# Nanobody variants against a bacterial FAS1 domain-containing protein

The target is a FAS1 domain-containing protein from bacteria.

Target sequence: MLKRIAKVFTFIIAAVTFSTIAHANHHGMKKDIVDVAVENGSFTTLVAAVKAGGLVDTLKGEGPFTVFAPTDEAFAKLPEGTVEMLLKPENKDKLVAILTYHVVAGKVMAADVVTIDSAATVQGGMLAVSTNGEMVMINDAKVVAADVKASNGVIHVIDTVLMPK

Starting nanobody, numbered sequentially along the chain: EVQLVESGGGVVQPGGSLRLSCAASGFTISSVAMYWYRQAAGIERELIASISIDGSTSYVDSVKGRFTISRDNSENTMYLQMNSLRAEDTGLYYCASVVIERGPGGRFLKYWGQGTLVTVSS

Co-folded model of the target and the binder:
């Protein structure tokens, strides 16, 4: 229990910074998870993948959703050619499985994430929650920014693409 | 109309077994991920097991080795076999599913059952 509290404190500091910016803009603009990812500029590969998977409208839905969003740098860690292969129309089902493995149905804030050992994904597999030192880990991915708010959910930024087993 | 109906709950002694059923109608269970959750009194609903579209199963640590999720596509029914039950397993057990609609106007459609009560007491 005490270890999870320490994870929450580290995680929340990063999330508060993003939440302050989102709060000011959120009252003037109704930006869903897709809008936030597009405007950020660090998620161009994720946005392209969501479009190719046919999930744009799905992720703009009423929610609430939690998305573990890999950065473009996270996608760059994949073996050369992986993204190009997944974006081919014949691989759409595999792409959707990978994308929905990044989605939890429900609003799971950083404080809630660190109180659980696992989270159910829309894909159906579970994400393991752990710590490595003071960093929160989702499977092998580090959460680098948490609690990025959107009108229909929350984004947690991760440094590694989550791959279903 | 989509429905999920749990059954099989009851009162059992510690160390006992129960099998829960989740009968689905309005969709085909082989085409979606399905989940078991439980809720003890005064606690938020928690995930315990899941089965993905491809049939892969996952469990939280507190139930690994004791609980087995499965499905019978011909009966359109998911099961949770619960063995070696403990007092802390007492709670209301829910099945859930998420249907993925792709393309224009698509949605994630989340469905819950009504719950079935499991009481583990001596």
């Amino acid at each position: 229990m005490l270890k999870r509290i320490a994870k929450v404190f580290t995680f929340i500091i990063a999330a508060v910074t993003f939440s302050t910016i989102a709060h000011a803009n959120h009252h003037g603009m109704k930006k869903d998870i897709v809008d936030v990812a597009v405007e950020n500029g660090s998620f161009t590969t994720l946005v392209a993948a969501v479009k190719a998977g046919g999930l744009v409208d799905t992720l703009k839905g009423e929610g609430p959703f939690t998305v573990f969003a890999p950065t473009d740098e996270a996608f760059a860690k994949l073996p050369e050619g992986t993204v190009e292969m997944l974006l081919k129309p014949e691989n759409k089902d595999k792409l959707v499985a990978i994308l929905t493995y990044h989605v939890v149905a429900g609003k799971v804030m950083a404080a809630d994430v660190v109180t659980i050992d696992s989270a159910a994904t829309v894909q159906g597999g579970m994400l393991a929650v752990s710590t490595n030192g003071e960093m929160v880990m989702i499977n092998d991915a580090k959460v680098v920014a948490a609690d990025v708010k959107a009108s229909n959910g929350v984004i947690h930024v991760i440094d590694t693409v989550l791959m279903p087993k | 109309e989509v429905q999920l109906v749990e059954s099989g709950g009851g009162v059992v002694q510690p160390g006992g077994s129960l099998r829960l059923s989740c009968a689905a109608s309005g969709f085909t269970i082989s085409s979606v991920a399905m989940y078991w959750y439980r809720q003890a009194a005064g606690i938020e609903r928690e995930l315990i097991a899941s089965i993905s579209i491809d049939g892969s199963t996952s469990y939280v640590d507190s139930v690994k080795g004791r609980f087995t999720i499965s499905r019978d596509n011909s009966e359109n029914t998911m099961y949770l076999q619960m063995n070696s039950l403990r007092a802390e397993d007492t709670g209301l057990y829910y099945c859930a599913s998420v249907v993925i609609e792709r393309g224009p106007g698509g949605r994630f459609l989340k469905y819950w059952g009504q719950g079935t009560l499991v009481t583990v007491s001596s």

All structures and binding effects described here come from computation, not measurement.

## 1. S58V/Y59I

With S58V/Y59I in CDR2, the binder is predicted to fall far short of the starting design, which is the initial baseline. Binder S58 originally packs against target M126, while its neighbor Y59 only grazes that residue. The variant cannot be placed reliably on the target, so its contacts are unknown. Both new side chains branch next to the backbone and may fit poorly here, but their effects cannot be separated. Neither is kept.

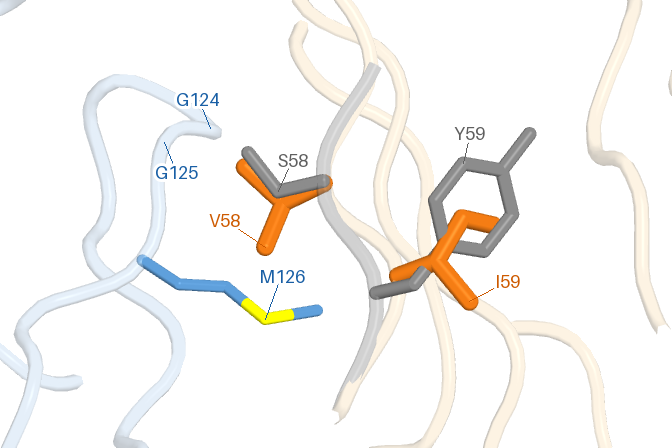
S58V/Y59I laid onto the baseline pose near target G124, G125 and M126, with old side chains gray, new ones orange and target residues blue. Here and below, any dashes link polar atoms that lie close in one sampled model; the discussion ignores those that don't recur across predictions.

## 2. S52Q

For the S52Q variant, the prediction is much weaker binding. In the baseline, this CDR2 serine lies against target Q123 and G124; with glutamine, no dependable binding geometry emerges. Glycine lets a partner approach the target backbone closely, so there may be too little room for a longer side chain. The binder retains S52.

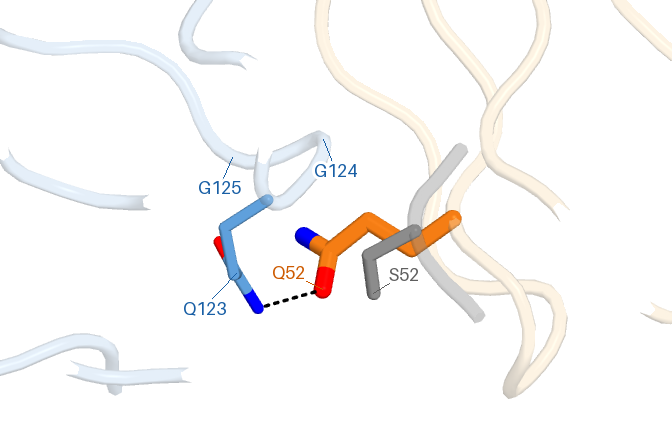
S52Q beside target Q123, G124 and G125.

## 3. G106A/R107Y

Applied to CDR3, G106A/R107Y is predicted to be highly detrimental to binding. Binder G106 forms a backbone-to-backbone hydrogen bond with target T58, which binder R107 touches only lightly. The mutated complex is too uncertain to interpret. Alanine may forbid a loop shape that glycine allows, although the tyrosine could equally be responsible. The baseline stands.

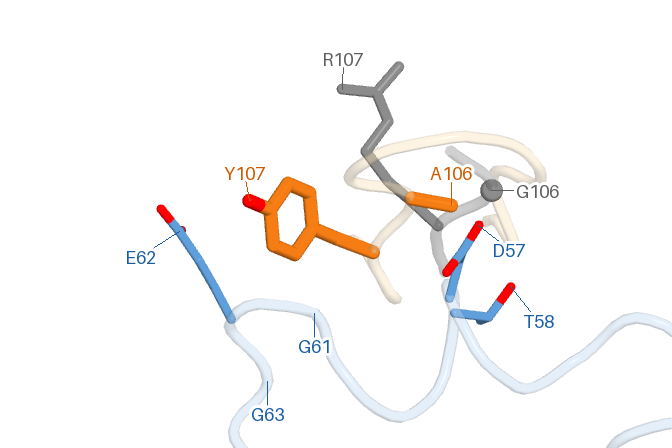
G106A/R107Y with target D57, T58, G61, E62 and G63.

## 4. E101S

As long as E101S is included, the binder is expected to underperform the baseline by a wide margin. Binder E101, in CDR3, hydrogen-bonds to target T58 through its own backbone, and the variant has no reliable placement. Serine offers the same backbone groups, so that contact does not explain the loss. Glutamate stays.

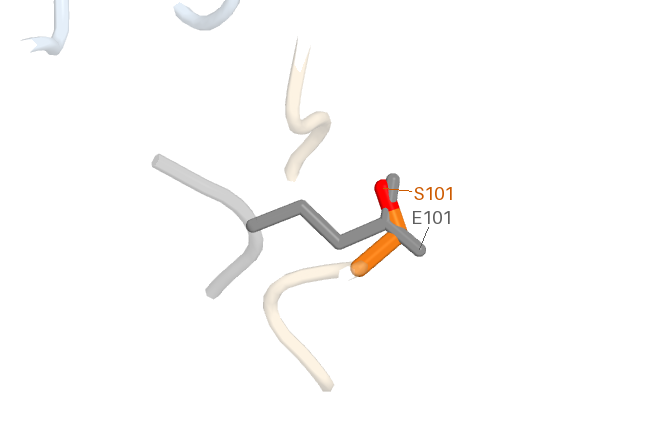
E101S laid onto the baseline pose, with no target residue close enough to draw.

## 5. P104Y

The P104Y variant comes down to this: its modelled binding is far worse. Binder P104, in CDR3, merely brushes target D57, and where the tyrosine would sit is unresolved. Since proline restricts the backbone, its value may lie in shaping the loop more than in touching the target. The mutation is discarded.

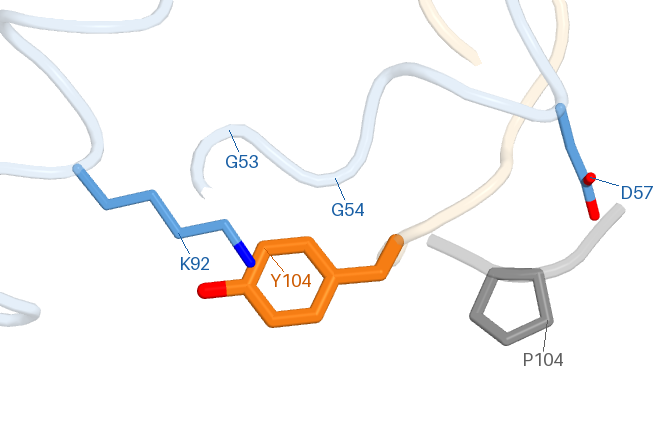
P104Y laid onto the baseline pose near target G53, G54, D57 and K92.

## 6. Y59F/R102W

In this binder, Y59F/R102W is predicted to benefit binding. CDR2 position 59 only grazes target M126 with either ring. In CDR3, R102 forms a salt bridge with target D93 and packs against target V96, whereas W102 rests on target G54, L55 and V96. The backbone hydrogen bonds from binder G103, G105 and G106 to target G54, D57 and T58, respectively, are lost.

A plausible reading is that covering a largely nonpolar patch with the broad indole ring outweighs the lost polar contacts, though this pair alone cannot assign the credit. Both mutations enter the new baseline.

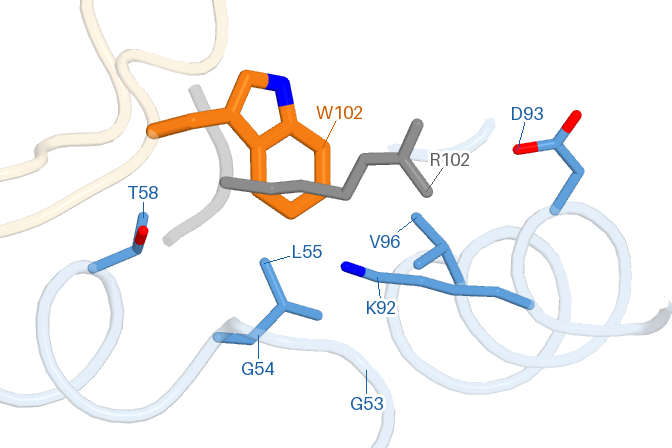
R102W among target G53, G54, L55, T58, K92, D93 and V96.

## 7. S58R

With S58R included, the nanobody is predicted to bind far less well than the new baseline. The small CDR2 serine packs against target M126, but the arginine variant yields no trustworthy complex. A long, charged side chain may be hard to accommodate against a nonpolar methionine. The binder keeps S58.

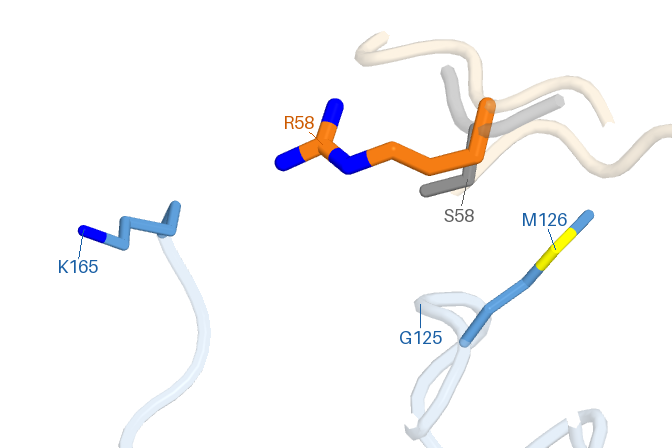
S58R near target G125, M126 and K165.

## 8. Y35Q/S50E

For Y35Q/S50E, the computed result is much poorer binding. Binder Y35, in CDR1, packs against target A120 and hydrogen-bonds to the backbone of target T121 and V122. Binder S50, in CDR2, bonds to the backbone of target G124. No replacement contacts can be assigned with confidence.

Glutamine lacks the ring and reach of tyrosine, and glutamate may bring a negative charge close to backbone carbonyls. Either could spoil the fit, and both are dropped.

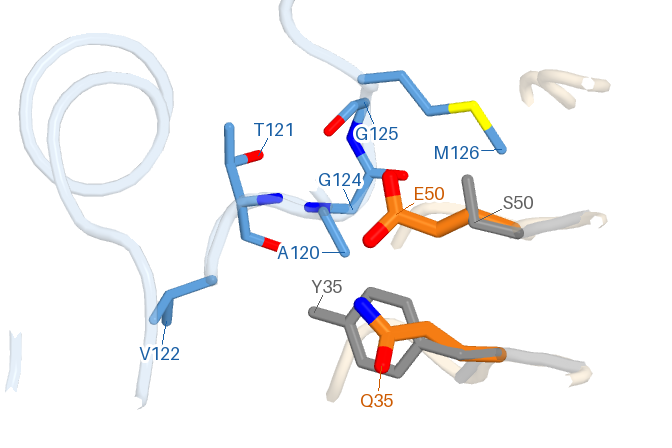
Y35Q/S50E laid onto the baseline pose along target A120, T121, V122, G124, G125 and M126.

## 9. F59M

Applied to the baseline, F59M is predicted to be roughly neutral for binding. Phenylalanine and methionine alike make only marginal contact with target M126, suggesting that this CDR2 side chain contributes little directly. With no clear gain, the binder retains F59.

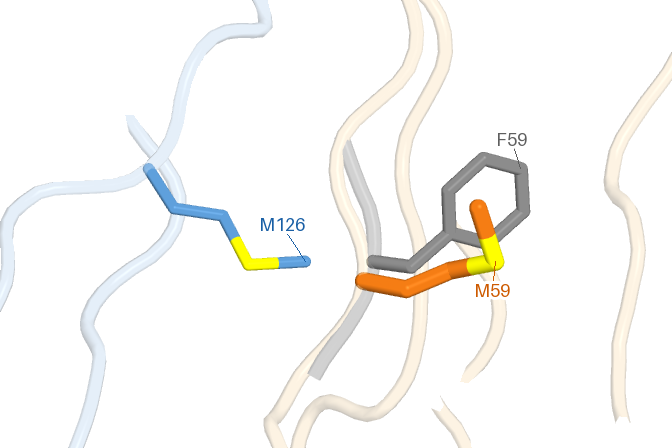
F59M beside target M126.

## 10. I53Y

When it carries I53Y, the binder is expected to outbind the baseline. The CDR2 isoleucine skims target Q123, while the tyrosine instead lightly touches target D93 and A97. Binder Y35 also loses its hydrogen bond to the backbone of target V122. Tyrosine offers more reach and a hydroxyl group, but these contacts do not account for the gain. I53Y is carried forward.

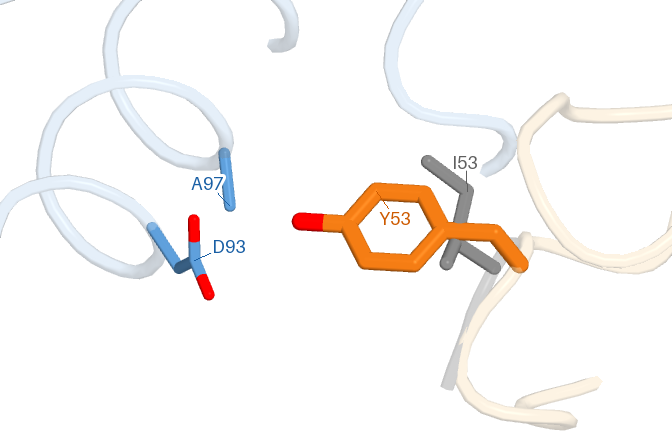
I53Y with target D93 and A97.

## 11. R107N

The picture for the R107N variant is one of about the same predicted binding. In the current baseline, CDR3 residue R107 packs against target E62 and forms a salt bridge with it. Asparagine instead hydrogen-bonds to the backbone of target G63 and lies against target F65.

Elsewhere, binder Y53 gains a hydrogen bond to target T100 and packing against target Q123, and binder F108 reaches target L55. These contacts may offset the missing salt bridge. The baseline keeps R107.

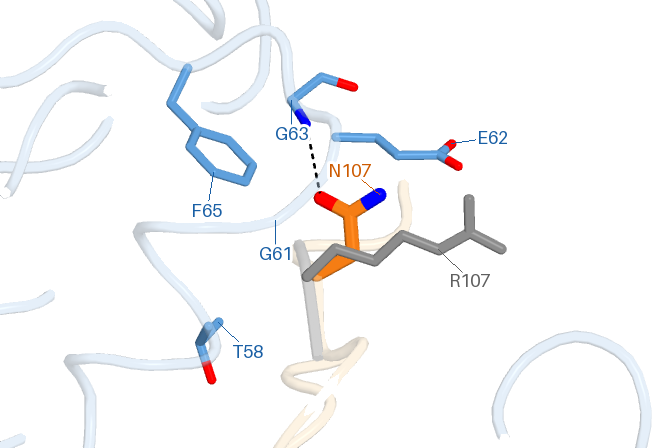
R107N near target T58, G61, E62, G63 and F65.

## 12. F108L

Introduced into this binder, F108L is predicted to be very damaging to binding. CDR3 residue F108 nestles among target T58, L59, F65, V103 and V122, and the leucine variant finds no convincing position on the target. Leucine is also hydrophobic, so this mostly nonpolar pocket probably needs the size or flat shape of the ring. Phenylalanine stays.

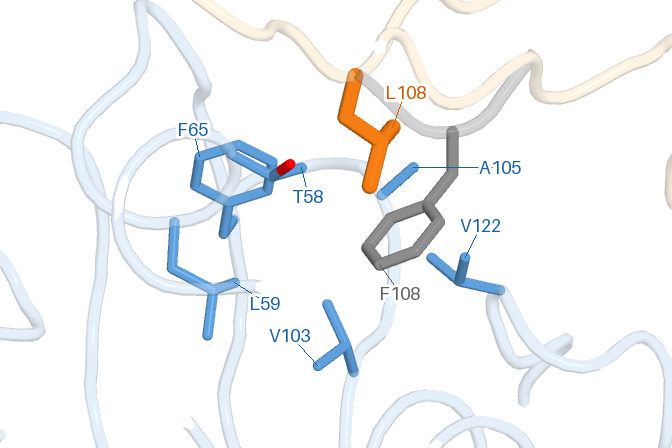
F108L among target T58, L59, F65, V103, A105 and V122.

## 13. S58M/P104Y

As long as S58M/P104Y is present, the binder is predicted to trail far behind the baseline. Beforehand, binder S58 in CDR2 rests against target M126, and binder P104 in CDR3 brushes target D57; afterward, the binding geometry is uncertain. P104Y is already strongly unfavorable alone in variant 5, so this result says little about methionine at position 58. Neither mutation is retained.

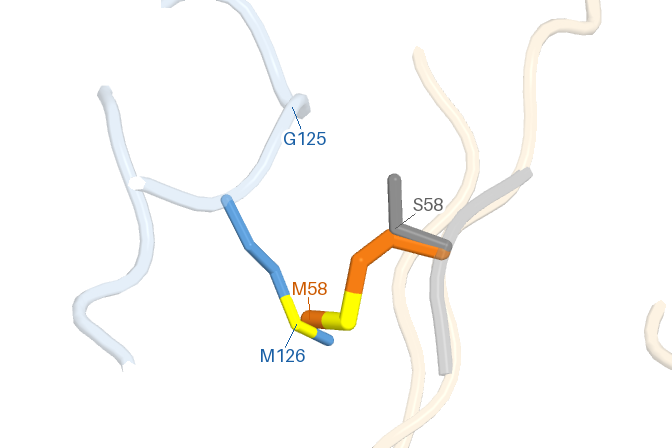
S58M laid onto the baseline pose beside target G125 and M126.

## 14. F59Y/F108L

For the F59Y/F108L variant, modelled binding is far weaker. In the baseline, binder F59 scarcely meets target M126, whereas binder F108 occupies the pocket around target L59, F65 and V103. The variant gives no reliable contacts to compare. F108L is the likelier cause, because it produces a large loss by itself in variant 12. The baseline is unchanged.

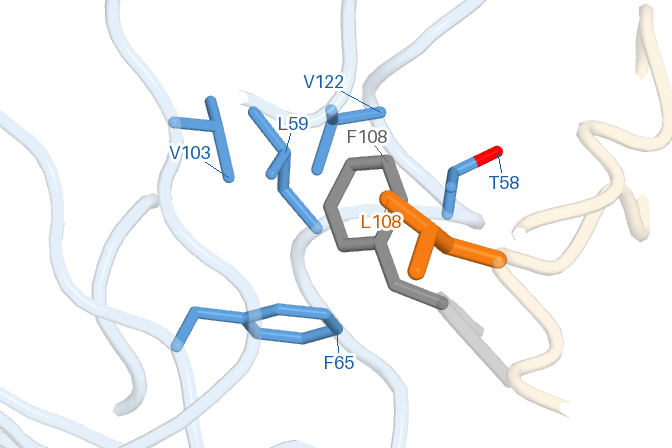
F108L with target T58, L59, F65, V103 and V122.

## 15. K110Q

Applied to this binder, K110Q is predicted to be beneficial for binding. This CDR3 position only grazes target A105, whether it holds lysine or glutamine. The contacts change elsewhere: binder Y35 regains its hydrogen bond to the backbone of target V122, and binder Y53 bonds to both that backbone and target T100.

Removing a charge at the rim may let the nanobody settle more favorably, although the local contacts do not show how. K110Q joins the baseline.

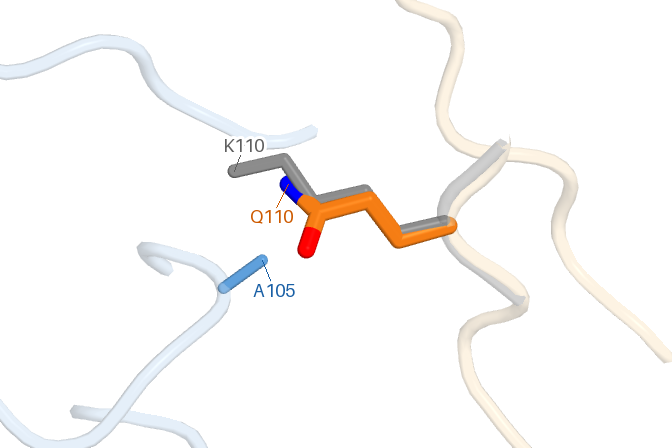
K110Q beside target A105, with the old binder laid onto the new pose.

## 16. F59Y

With F59Y included, the binder is expected to track the baseline closely. Either CDR2 ring makes only glancing contact with target M126, although binder Y35 loses its bond to the backbone of target V122 in the variant. Because reversing Y59F matters so little here, the gain in variant 6 probably comes from R102W. The binder retains F59.

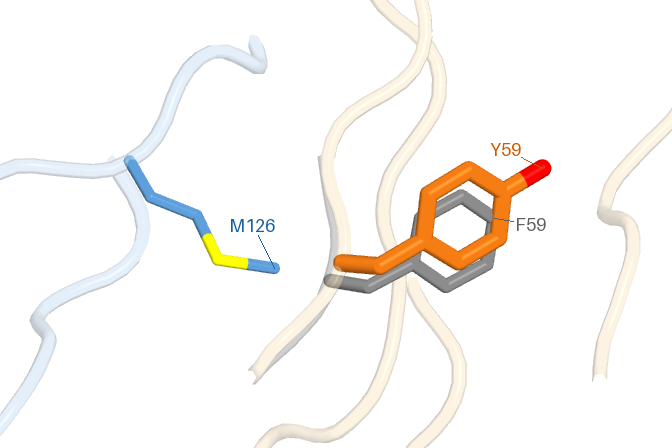
F59Y next to target M126.

## 17. S58T/R107K

The verdict on S58T/R107K is much weaker predicted binding. Threonine in CDR2 still packs against target M126, as serine does. Lysine in CDR3 gives up arginine's packing and salt bridge with target E62, only skimming target T58 and E62.

It is tempting to blame the salt bridge, but R107N loses it without a clear penalty. Lysine may lack asparagine's compensating contacts, or threonine's extra methyl group may fit poorly. The pair cannot distinguish these explanations and is set aside.

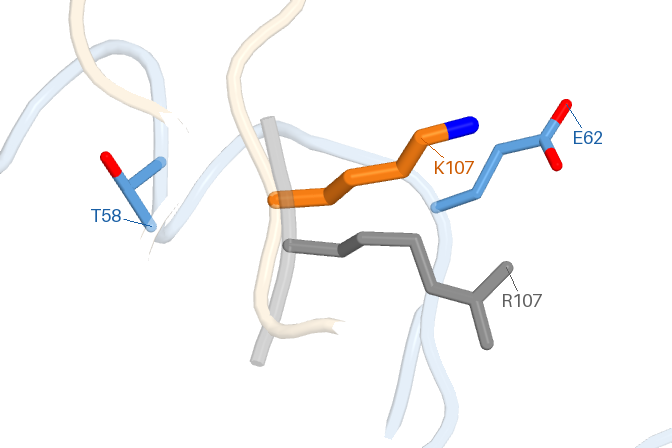
R107K near target T58 and E62.

## 18. G103Y

Placed in CDR3, G103Y is predicted to be strongly detrimental to binding. Binder G103 lightly touches target D57 and T58, while the tyrosine makes no consistent target contact. Binder E101 also loses its backbone hydrogen bond to target T58, and binder L47 and R107 stop packing against target A119 and E62, respectively. Such scattered losses suggest that replacing glycine distorts the loop and shifts the binder. Glycine is kept.

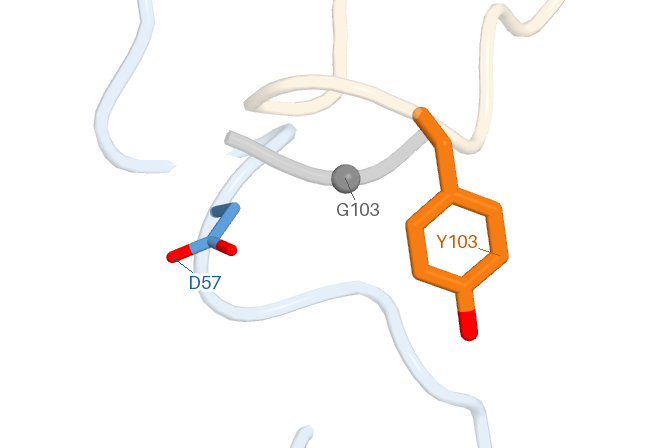
G103Y with target D57.

## The final design

The best design carries I53Y/Y59F/R102W/K110Q. It is predicted to bind far better than the starting nanobody, and its interface is modelled with confidence.

Final sequence: EVQLVESGGGVVQPGGSLRLSCAASGFTISSVAMYWYRQAAGIERELIASISYDGSTSFVDSVKGRFTISRDNSENTMYLQMNSLRAEDTGLYYCASVVIEWGPGGRFLQYWGQGTLVTVSS

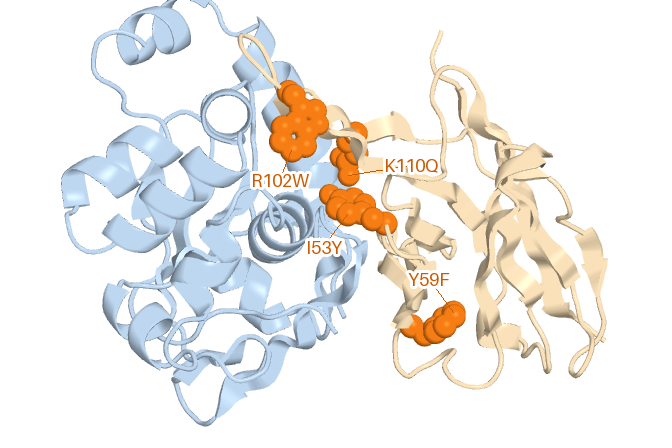
The final complex, with the target pale blue, the binder pale orange and side chains that differ from the start as orange spheres.

## What this target wants from a binder

The predictions favor large aromatic side chains in CDR3 on the target's nonpolar surfaces. Binder F108 fills the pocket formed by target T58, L59, F65, V103 and V122, where leucine is a poor substitute, and binder W102 covers target G54, L55 and V96. Binder V98 and I100, never varied here, add packing against target V122.

Along target A120 to M126, the models favor tyrosines and small polar residues. Binder Y35, S50 and Y53 hydrogen-bond to the target backbone, with Y53 also reaching target T100, while binder S52 and S58 pack closely. Framework residues L47 and V60 support this face against target M126.

At the margins, binder position 110 is predicted to do better with glutamine than lysine. Position 59 accepts phenylalanine, tyrosine or methionine, and position 107 accepts arginine or asparagine.

The predictions argue against long side chains at binder positions 52 and 58, against serine in place of E101, and against tyrosine in place of G103 or P104. Binder G106 is also safest left alone, though it is changed only in a pair. These CDR3 residues probably hold the loop in shape, so sparse contact with the target does not make a position free to mutate.